# Reshaping an antibody Fv against a bacterial response regulator

The starting design is an antibody Fv bound in the model to a response regulator transcription factor from Alphaproteobacteria, possibly just one domain of it.

Target: MFHQPLVAIIDDDHSLRDALAGLVRSLGYRTQLSPSADLYLPMMMQDRPDCIVTDIQMPGMDGITLKHWLDDHGHAIPLIMITSRTEENLLARARDAQPFCLLRKPFDADQLIACIDRALGVAGA

Starting design: VH: EVQLVESGGGLVQPGGSLRLSCAASGFTFSNSLMHWVRQAPGKGLEWVASIYTSNGYTSYADSVKGRFTISADTSKNTAYLQMNSLRAEDTAVYYCARVKLRVTESELELSFAYWGQGTLVTVSS VL: DIQMTQSPSSLSASVGDRVTITCRASQSISNLLAWYQQKPGKAPKLLIYSASNLESGVPSRFSGSRSGTDFTLTISSLQPEDFATYYCQQNLDLPWTFGQGTKVEIK

This is the structural model for those sequences.
């Protein structure tokens, strides 16, 4: 039997996190959920995801810092950043971290779904 | 503008088969989550099946598992519902529906905002 | 599976009345609940998504609210075009499930 993709969803907004998880499960993927990067890292060590979706701005470790942490520790996991922020300095820092995708709210979820499929290597992505 | 047009309904005997079609336009079909929802005369709404067109992942209501097959042809922007071993209780108007998906600041818009006109299936001796 | 229990199954009301319809989820669904209006012979029409957000083009007399797993659709002043059947639906997880419906009839 082949591996069922695991998608991590990190967002401090409880309602949006649950909604995104339900959407991702309806695509046939497994999910890991965390309200923060700090709480997520132990979960990642137990069950490595195939893709991470994270909000940039979160209490504690932010999504940009998480991307750098993964790079520094040799984890080549595609990471998708989402943000409602418009500050050019923050956006430039996000782009410099070279996420797999960077999506600015509001966006059509088709964009996120396409990013996830490409990160997972799904045909037609 | 999103448009969904069902066809293929009709009168069929118990134990018979029928194939419904849903022609879609106004959105990217190749990475879409498509649904069938039915409504028996004088009754409420019942979700029947869904397909994620990108990876072919399908889900079914328990009431139709093993008898119905949802599929999609991305070259024709069309979803299908193959209905086999039909029973009187399958008599219903069958709607094709698409979820409106948009990620905002703190919410995922996730609802059946797009419905076809419906196609009637009557299973009767 | 997540069950949605909707009440009442029907009600009679006059134009101008305040109408309240309730829906209870069998488990937490966060705010992932939609309300639909359906008139005879027509496809359902989305009214409210995410428990409380009005869909574009829906009159402001419609509102939705949430308290835990209890959800409420309110029509503040019923109009003649509001006589219809209303459904709630959870969209947290498959299978998507609907309430049984509430028929709002003219008194």
């Amino acid at each position: 039997m082949f591996h069922q993709p695991l998608v991590a969803i990190i967002d401090d907004d409880h309602s949006l996190r649950d909604a995104l998880a339900g959407l991702v499960r309806s695509l046939g993927y497994r999910t890991q959920l965390s309200p923060s990067a700090d709480l997520y890292l132990p979960m990642m060590m137990q069950d490595r995801p195939d893709c991470i979706v994270t909000d940039i701005q979160m209490p504690g470790m932010d999504g940009i810092t998480l991307k750098h942490w993964l790079d520094d520790h040799g984890h080549a996991i595609p990471l998708i950043m989402i943000t409602s922020r418009t500050e050019e300095n923050l956006l430039a820092r996000a782009r410099d971290a070279q996420p797999f995708c960077l999506l600015r709210k509001p966006f059509d979820a088709d964009q996120l779904i396409a990013c996830i499929d490409r990160a997972l290597g799904v045909a037609g992505a | 503008e999103v448009q969904l047009v069902e066809s293929g309904g009709g009168l069929v005997q118990p134990g018979g088969s029928l194939r419904l079609s849903c022609a879609a336009s106004g959105f990217t079909f190749s990475n879409s989550l498509m649904h069938w929802v039915r409504q028996a005369p004088g009754k409420g709404l019942e979700w029947v099946a869904s397909i994620y067109t990108s990876n072919g992942y399908t889900s079914y209501a328990d009431s139709v598992k093993g008898r119905f097959t949802i599929s999609a042809d991305t070259s024709k922007n069309t979803a299908y519902l193959q209905m086999n071993s039909l029973r009187a209780e399958d008599t219903a108007v069958y709607y094709c529906a698409r979820v409106k998906l948009r990620v905002t600041e703190s919410e995922l818009e996730l609802s059946f905002a797009y419905w076809g006109q419906g196609t009637l299936v009557t299973v009767s001796s | 599976d997540i069950q949605m229990t909707q009440s009442p199954s029907s009600l009679s009301a006059s134009v101008g009345d305040r109408v309240t319809i309730t829906c209870r989820a069998s488990q937490s669904i966060s705010n992932l609940l939609a309300w639909y209006q359906q008139k005879p012979g027509k496809a359902p029409k989305l009214l409210i998504y995410s428990a409380s957000n009005l869909e574009s083009g829906v009159p402001s007399r419609f509102s939705g609210s949430r308290s835990g797993t209890d959800f409420t659709l309110t029509i503040s002043s019923l109009q003649p075009e509001d006589f219809a059947t209303y459904y709630c639906q959870q969209n947290l997880d498959l299978p998507w499930t609907f309430g049984q419906g509430t028929k709002v009839e003219i008194k």

Residues are numbered sequentially along each chain. HC and LC mark the binder's heavy and light chains, and unmarked residues belong to the target. All structures and outcomes here are computed, with no laboratory measurement behind them.

HC CDR3 lies across helix residues A19 and L23 and the loop from K105 to D108. HC CDR2 covers L27, I113 and D117, while the LC meets D18, A19, R25 and S26.

## LC L32V

LC L32 rests against A19. Our model suggests that valine here enhances recognition of the target. It still touches A19, while HC L108 gains L20 and LC L92 loses D18. The shorter side chain may let the helix settle closer to HC CDR3. This substitution is carried forward.

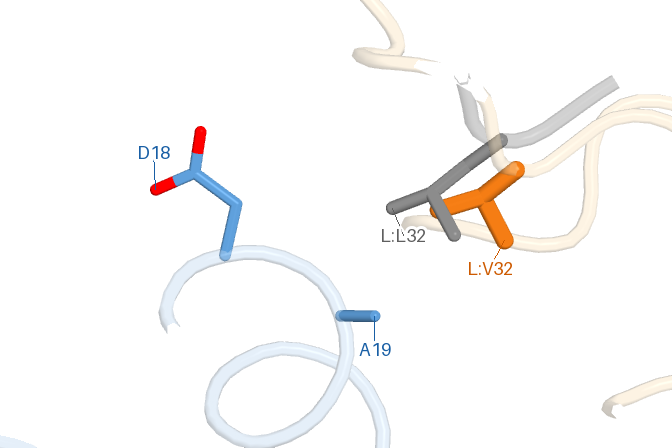
LC L32V beside D18 and A19, with the old side chain gray, the new one orange and target residues blue. Here and below, any dashes link polar atoms that lie close in one sampled model; the discussion ignores those that don't recur across predictions.

## HC Y57W and HC L101N

HC Y57 lies over S26, L27 and G28. HC L101 contacts L23 and A109, and bonds to the A109 backbone. Following these substitutions, the complex shows impaired predicted binding. Tryptophan loses S26, and asparagine trades L23 for a hydrogen bond to D110. That bond may be poor compensation for lost hydrophobic packing, though either change could be responsible.

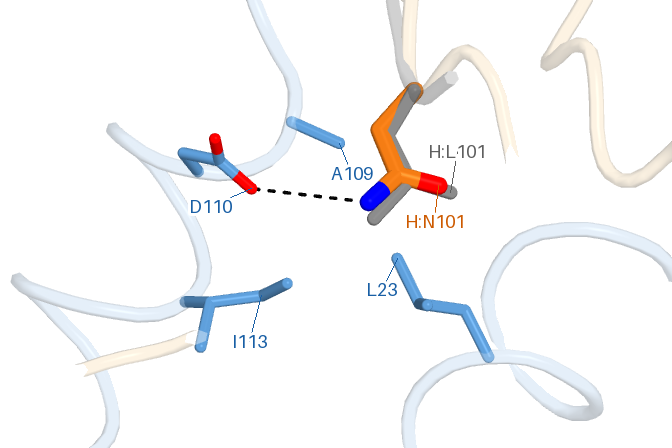
HC L101N with L23, A109, D110 and I113.

## HC S54T and LC V32F

HC S54 hydrogen-bonds to D117, and LC V32 touches A19. Predicted binding after these substitutions is much weaker. Threonine only grazes D117, phenylalanine reaches S15 as well as A19, and HC R102 loses P106. The ring may be too bulky where shortening helped, but its effect cannot be separated from the threonine's.

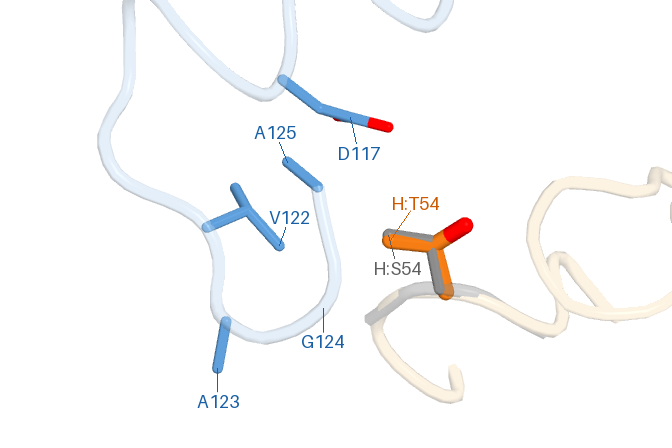
HC S54T near D117, V122 and A123.

## HC Y57R and LC L92Y

HC Y57 covers S26 to G28, whereas LC L92 only brushes D18, A19, G22 and R25. If tested, this variant should come out far behind the best design so far. The model cannot place it reliably on the target, so there are no contacts to explain the drop.

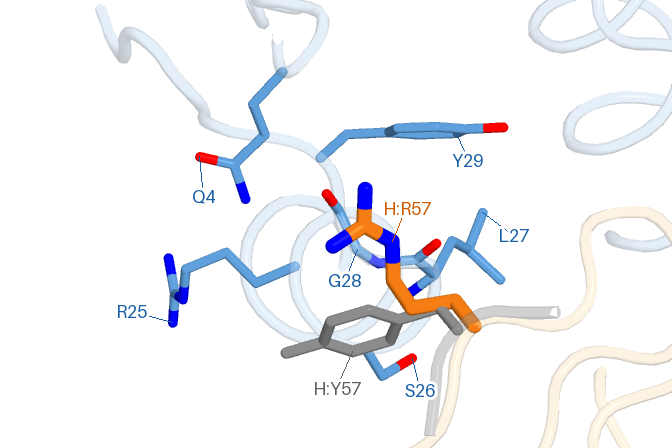
HC Y57R near S26, L27 and G28, with the variant laid onto the earlier design's pose.

## HC L33I and HC Y57T

HC L33 now sits against L27, which HC Y57 also covers. Our model suggests that this pair greatly hinders recognition. Isoleucine keeps L27. Threonine retains L27 and G28 and bonds to the L27 backbone, but loses S26. A small side chain may be unable to replace the ring's broad surface, although isoleucine's branching could also cost.

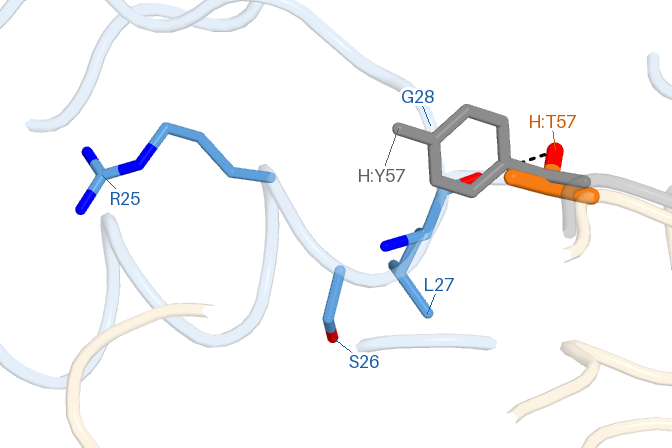
HC Y57T beside S26, L27 and G28.

## HC L33Q and LC D93M

HC L33 touches L27, and LC D93 forms a salt bridge with R25. Following these substitutions, modelled binding is impaired. Glutamine hydrogen-bonds to S26, including its backbone, while methionine finds no lasting partner. The new bonds apparently do not make up for a lost charge pair and a lost hydrophobic contact.

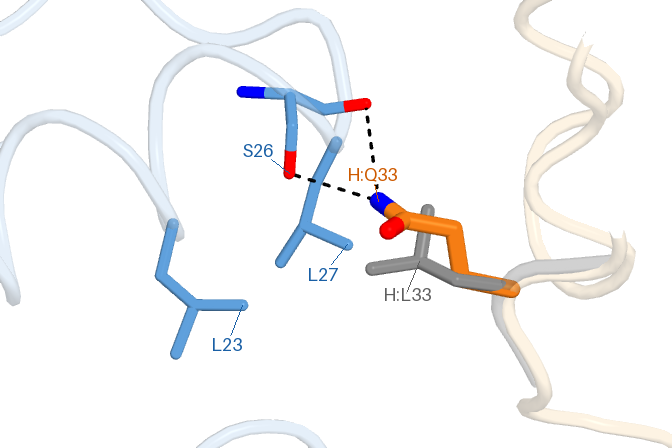
HC L33Q with L23, S26 and L27.

## HC L110I and LC S30Y

HC L110 has no persistent target contact, and LC S30 now hydrogen-bonds to S15. Predicted binding after these substitutions is stronger. Isoleucine stays clear of the target, while tyrosine lies against H14, S15 and D18 and hydrogen-bonds to D18. LC L92 takes over A19 from LC V32. The ring's added coverage is a plausible explanation, though an indirect contribution from isoleucine remains possible. Both are carried forward.

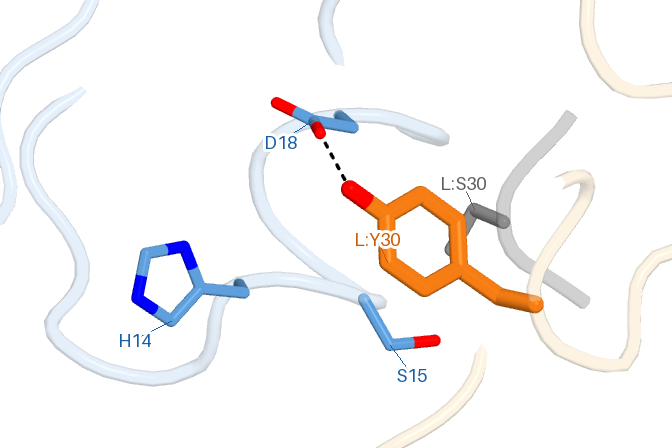
LC S30Y beside H14, S15 and D18.

## HC N31H and HC Y52T

HC N31 skims D110 and A114. HC Y52 contacts L27, I113 and D117, and hydrogen-bonds to D117. This variant is expected to fall far behind the best design so far. Histidine reaches A114 and A125. Threonine keeps L27 and bonds to the S26 backbone, but loses I113 and D117. It is probably too short to bridge the two helices as tyrosine does, though histidine may share the blame.

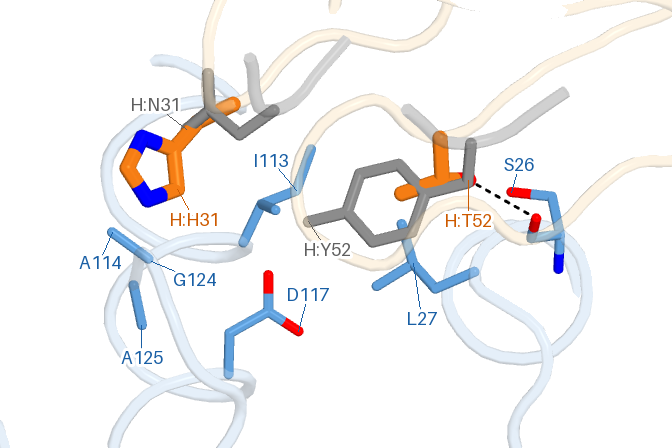
HC Y52T and HC N31H among S26, L27, I113, A114 and D117.

## HC S54Y and HC V103L

HC S54 bonds to D117. HC V103 contacts K105, F107 and A109, and pairs its backbone with F107. Our model suggests that these substitutions barely affect recognition. Tyrosine leans on D117 without the hydrogen bond. Leucine preserves the backbone pairing and reaches L16, L20 and I82, but loses A109. Both may be tolerated, or their effects may cancel. Neither is kept.

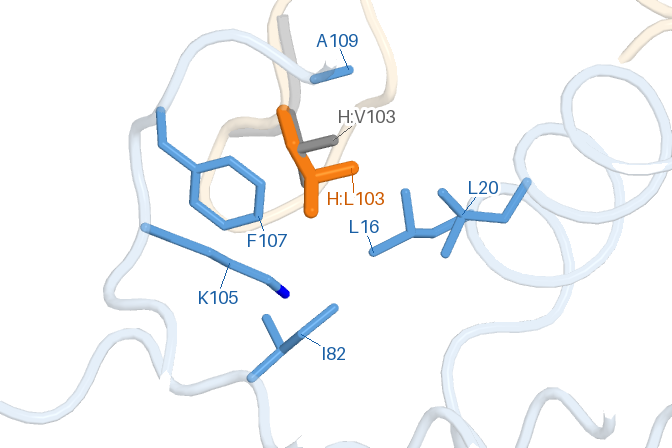
HC V103L with L16, L20, I82, K105 and F107.

## HC S54N

Here the serine that bonds to D117 changes alone. Following the substitution, predicted binding is essentially unchanged. Asparagine maintains that bond and adds another to the A123 backbone. An extra hydrogen bond near the target's end may gain little over bonding to water. Serine stays.

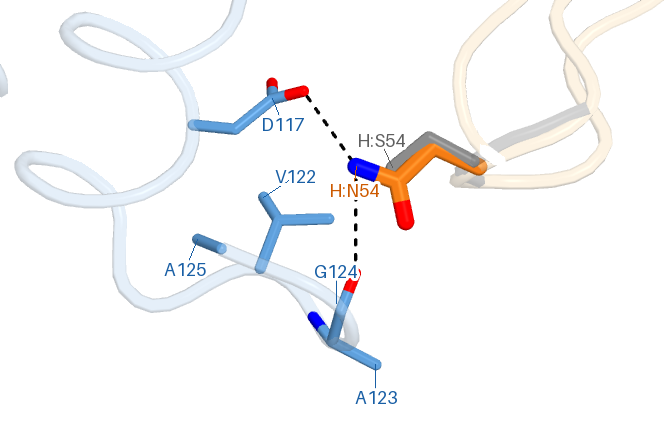
HC S54N near D117 and A123.

## HC L108E and LC N31M

HC L108 nestles against A19, L20 and L23, while LC N31 has no stable contact. Modelled binding after these substitutions is much weaker. Glutamate loses L20 and L23, bonds to S15 and lies close to the negatively charged D13. Methionine merely brushes S15. Lost hydrophobic packing and charge repulsion are likely causes, although the glutamate is not tested alone.

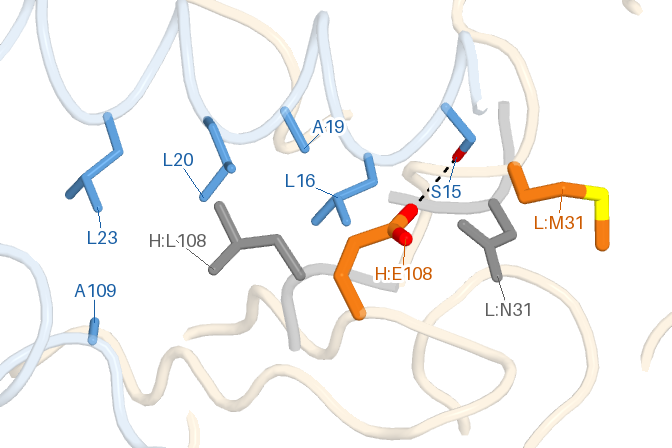
HC L108E and LC N31M near S15, L16, A19, L20 and L23.

## HC Y57R

The tyrosine over S26, L27 and G28 now becomes arginine with no accompanying change. If tested, this variant should trail the best design so far. Arginine contacts Y29 instead, HC L33 loses L27, and a salt bridge between HC R98 and D110 disappears. This isolated substitution suggests that tyrosine's flat ring helps seat the binder in a way a flexible, charged chain cannot.

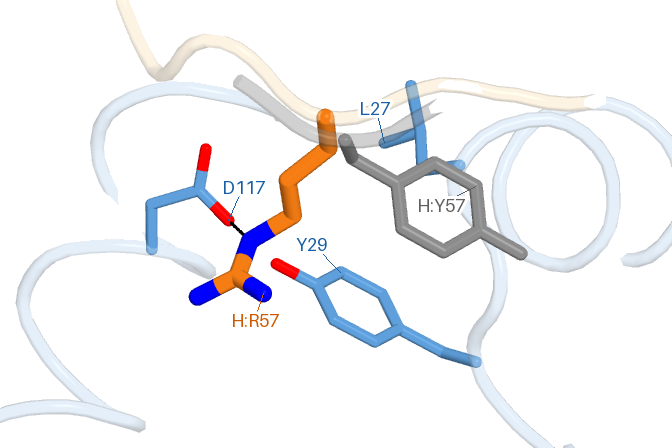
HC Y57R with L27, Y29 and D117, with the old binder laid onto the new pose.

## HC S54K and HC R102F

HC S54 bonds to D117, while HC R102 touches P106 and forms a salt bridge with D108. Our model suggests that this pair enhances recognition. Lysine rests against D117, with no salt bridge evident. Phenylalanine spreads over P106, F107 and D108, and HC V103 gains L16. Aromatic packing may suit this loop better than a charge pair, and lysine may benefit from the nearby acid, but their shares are unknown. Both are carried forward.

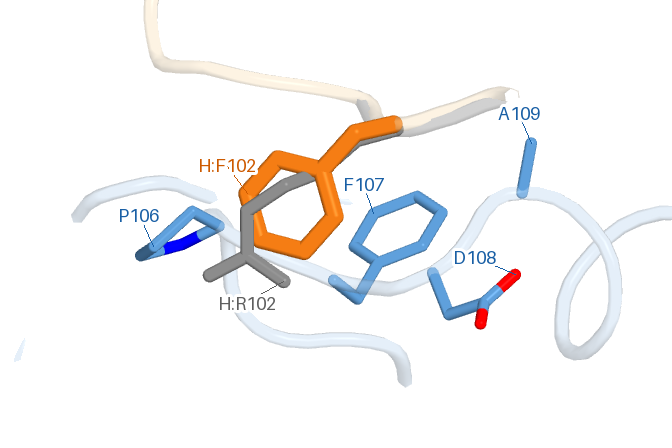
HC R102F beside P106, F107 and D108.

## HC S106Q and LC D93I

HC S106 grazes D13, S15 and L16, and LC D93 pairs with R25. Following these substitutions, the complex shows impaired predicted binding. Glutamine remains just as peripheral, isoleucine makes no sustained contact, and LC L94 loses S26. Both variants that remove LC D93 fare worse, which points to its salt bridge, though neither isolates it.

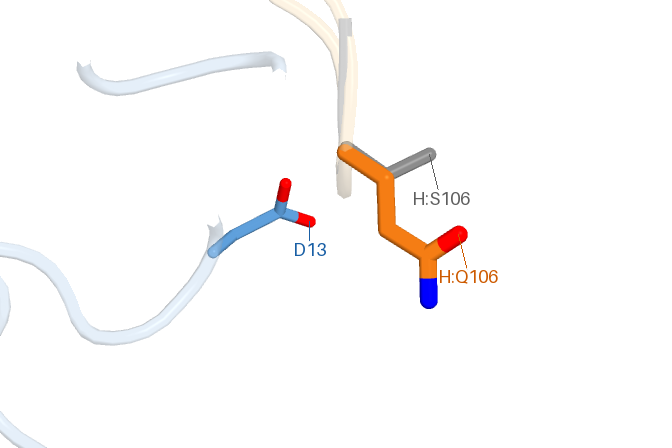
HC S106Q near D13.

## HC F102S and HC T104S

HC F102 covers P106 to D108, while HC T104 lightly touches L16, K105 and P106. Predicted binding after these substitutions is much weaker. HC S104 keeps the same faint contacts, but HC S102 only skims the loop. Losing the ring is the likelier cause, although threonine may also help shape HC CDR3.

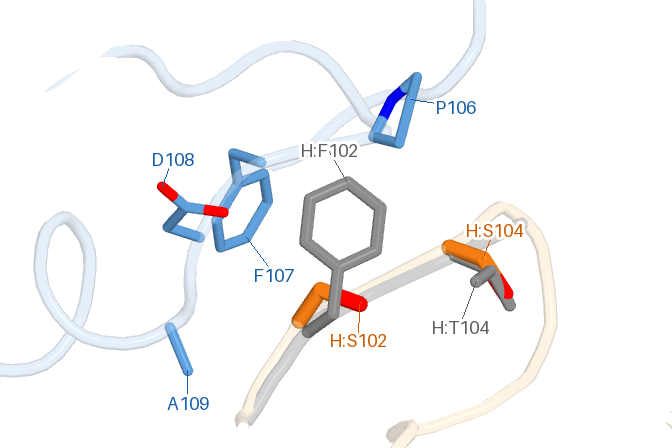
HC F102S and HC T104S with P106, F107, D108 and A109.

## The resulting design

The best design overall carries HC S54K, HC R102F, HC L110I, LC S30Y and LC L32V. It is predicted to bind far better than the start, with a confidently modelled interface.

Final design: VH: EVQLVESGGGLVQPGGSLRLSCAASGFTFSNSLMHWVRQAPGKGLEWVASIYTKNGYTSYADSVKGRFTISADTSKNTAYLQMNSLRAEDTAVYYCARVKLFVTESELEISFAYWGQGTLVTVSS VL: DIQMTQSPSSLSASVGDRVTITCRASQSIYNVLAWYQQKPGKAPKLLIYSASNLESGVPSRFSGSRSGTDFTLTISSLQPEDFATYYCQQNLDLPWTFGQGTKVEIK

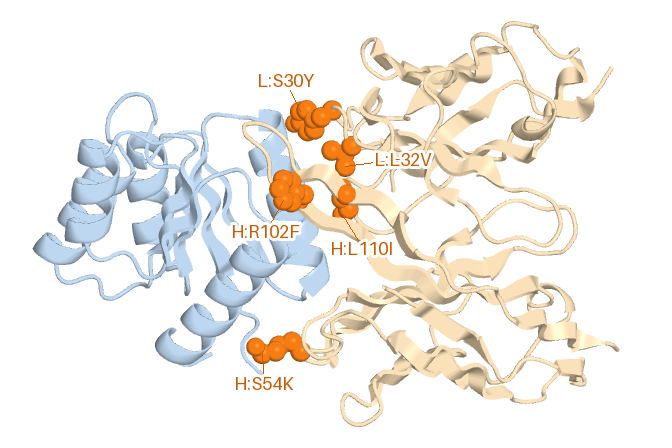
The final complex, with the target pale blue, the binder pale orange and side chains that differ from the start as orange spheres.

## What this target wants

The predictions favor a hydrophobic center, with HC L101, HC V103 and HC L108 covering L16, A19, L20 and L23, and backbone bonds tying HC CDR3 to F107 and A109. Around it they favor aromatic rings: HC Y52 between L27 and D117, HC Y57 over S26 to G28, HC F102 on P106 to D108, and LC Y30 on H14, S15 and D18. They also favor a compact valine at LC 32 and an acid at LC 93 facing R25. HC 54 appears more permissive, accepting serine, asparagine or lysine.

The predictions argue against shrinking those rings, trading hydrophobic packing for polar bonds, or placing an acid near D13. Because most substitutions come in pairs, these preferences are largely inferred, and only valine at LC 32 and tyrosine at HC 57 show an advantage in single-substitution comparisons.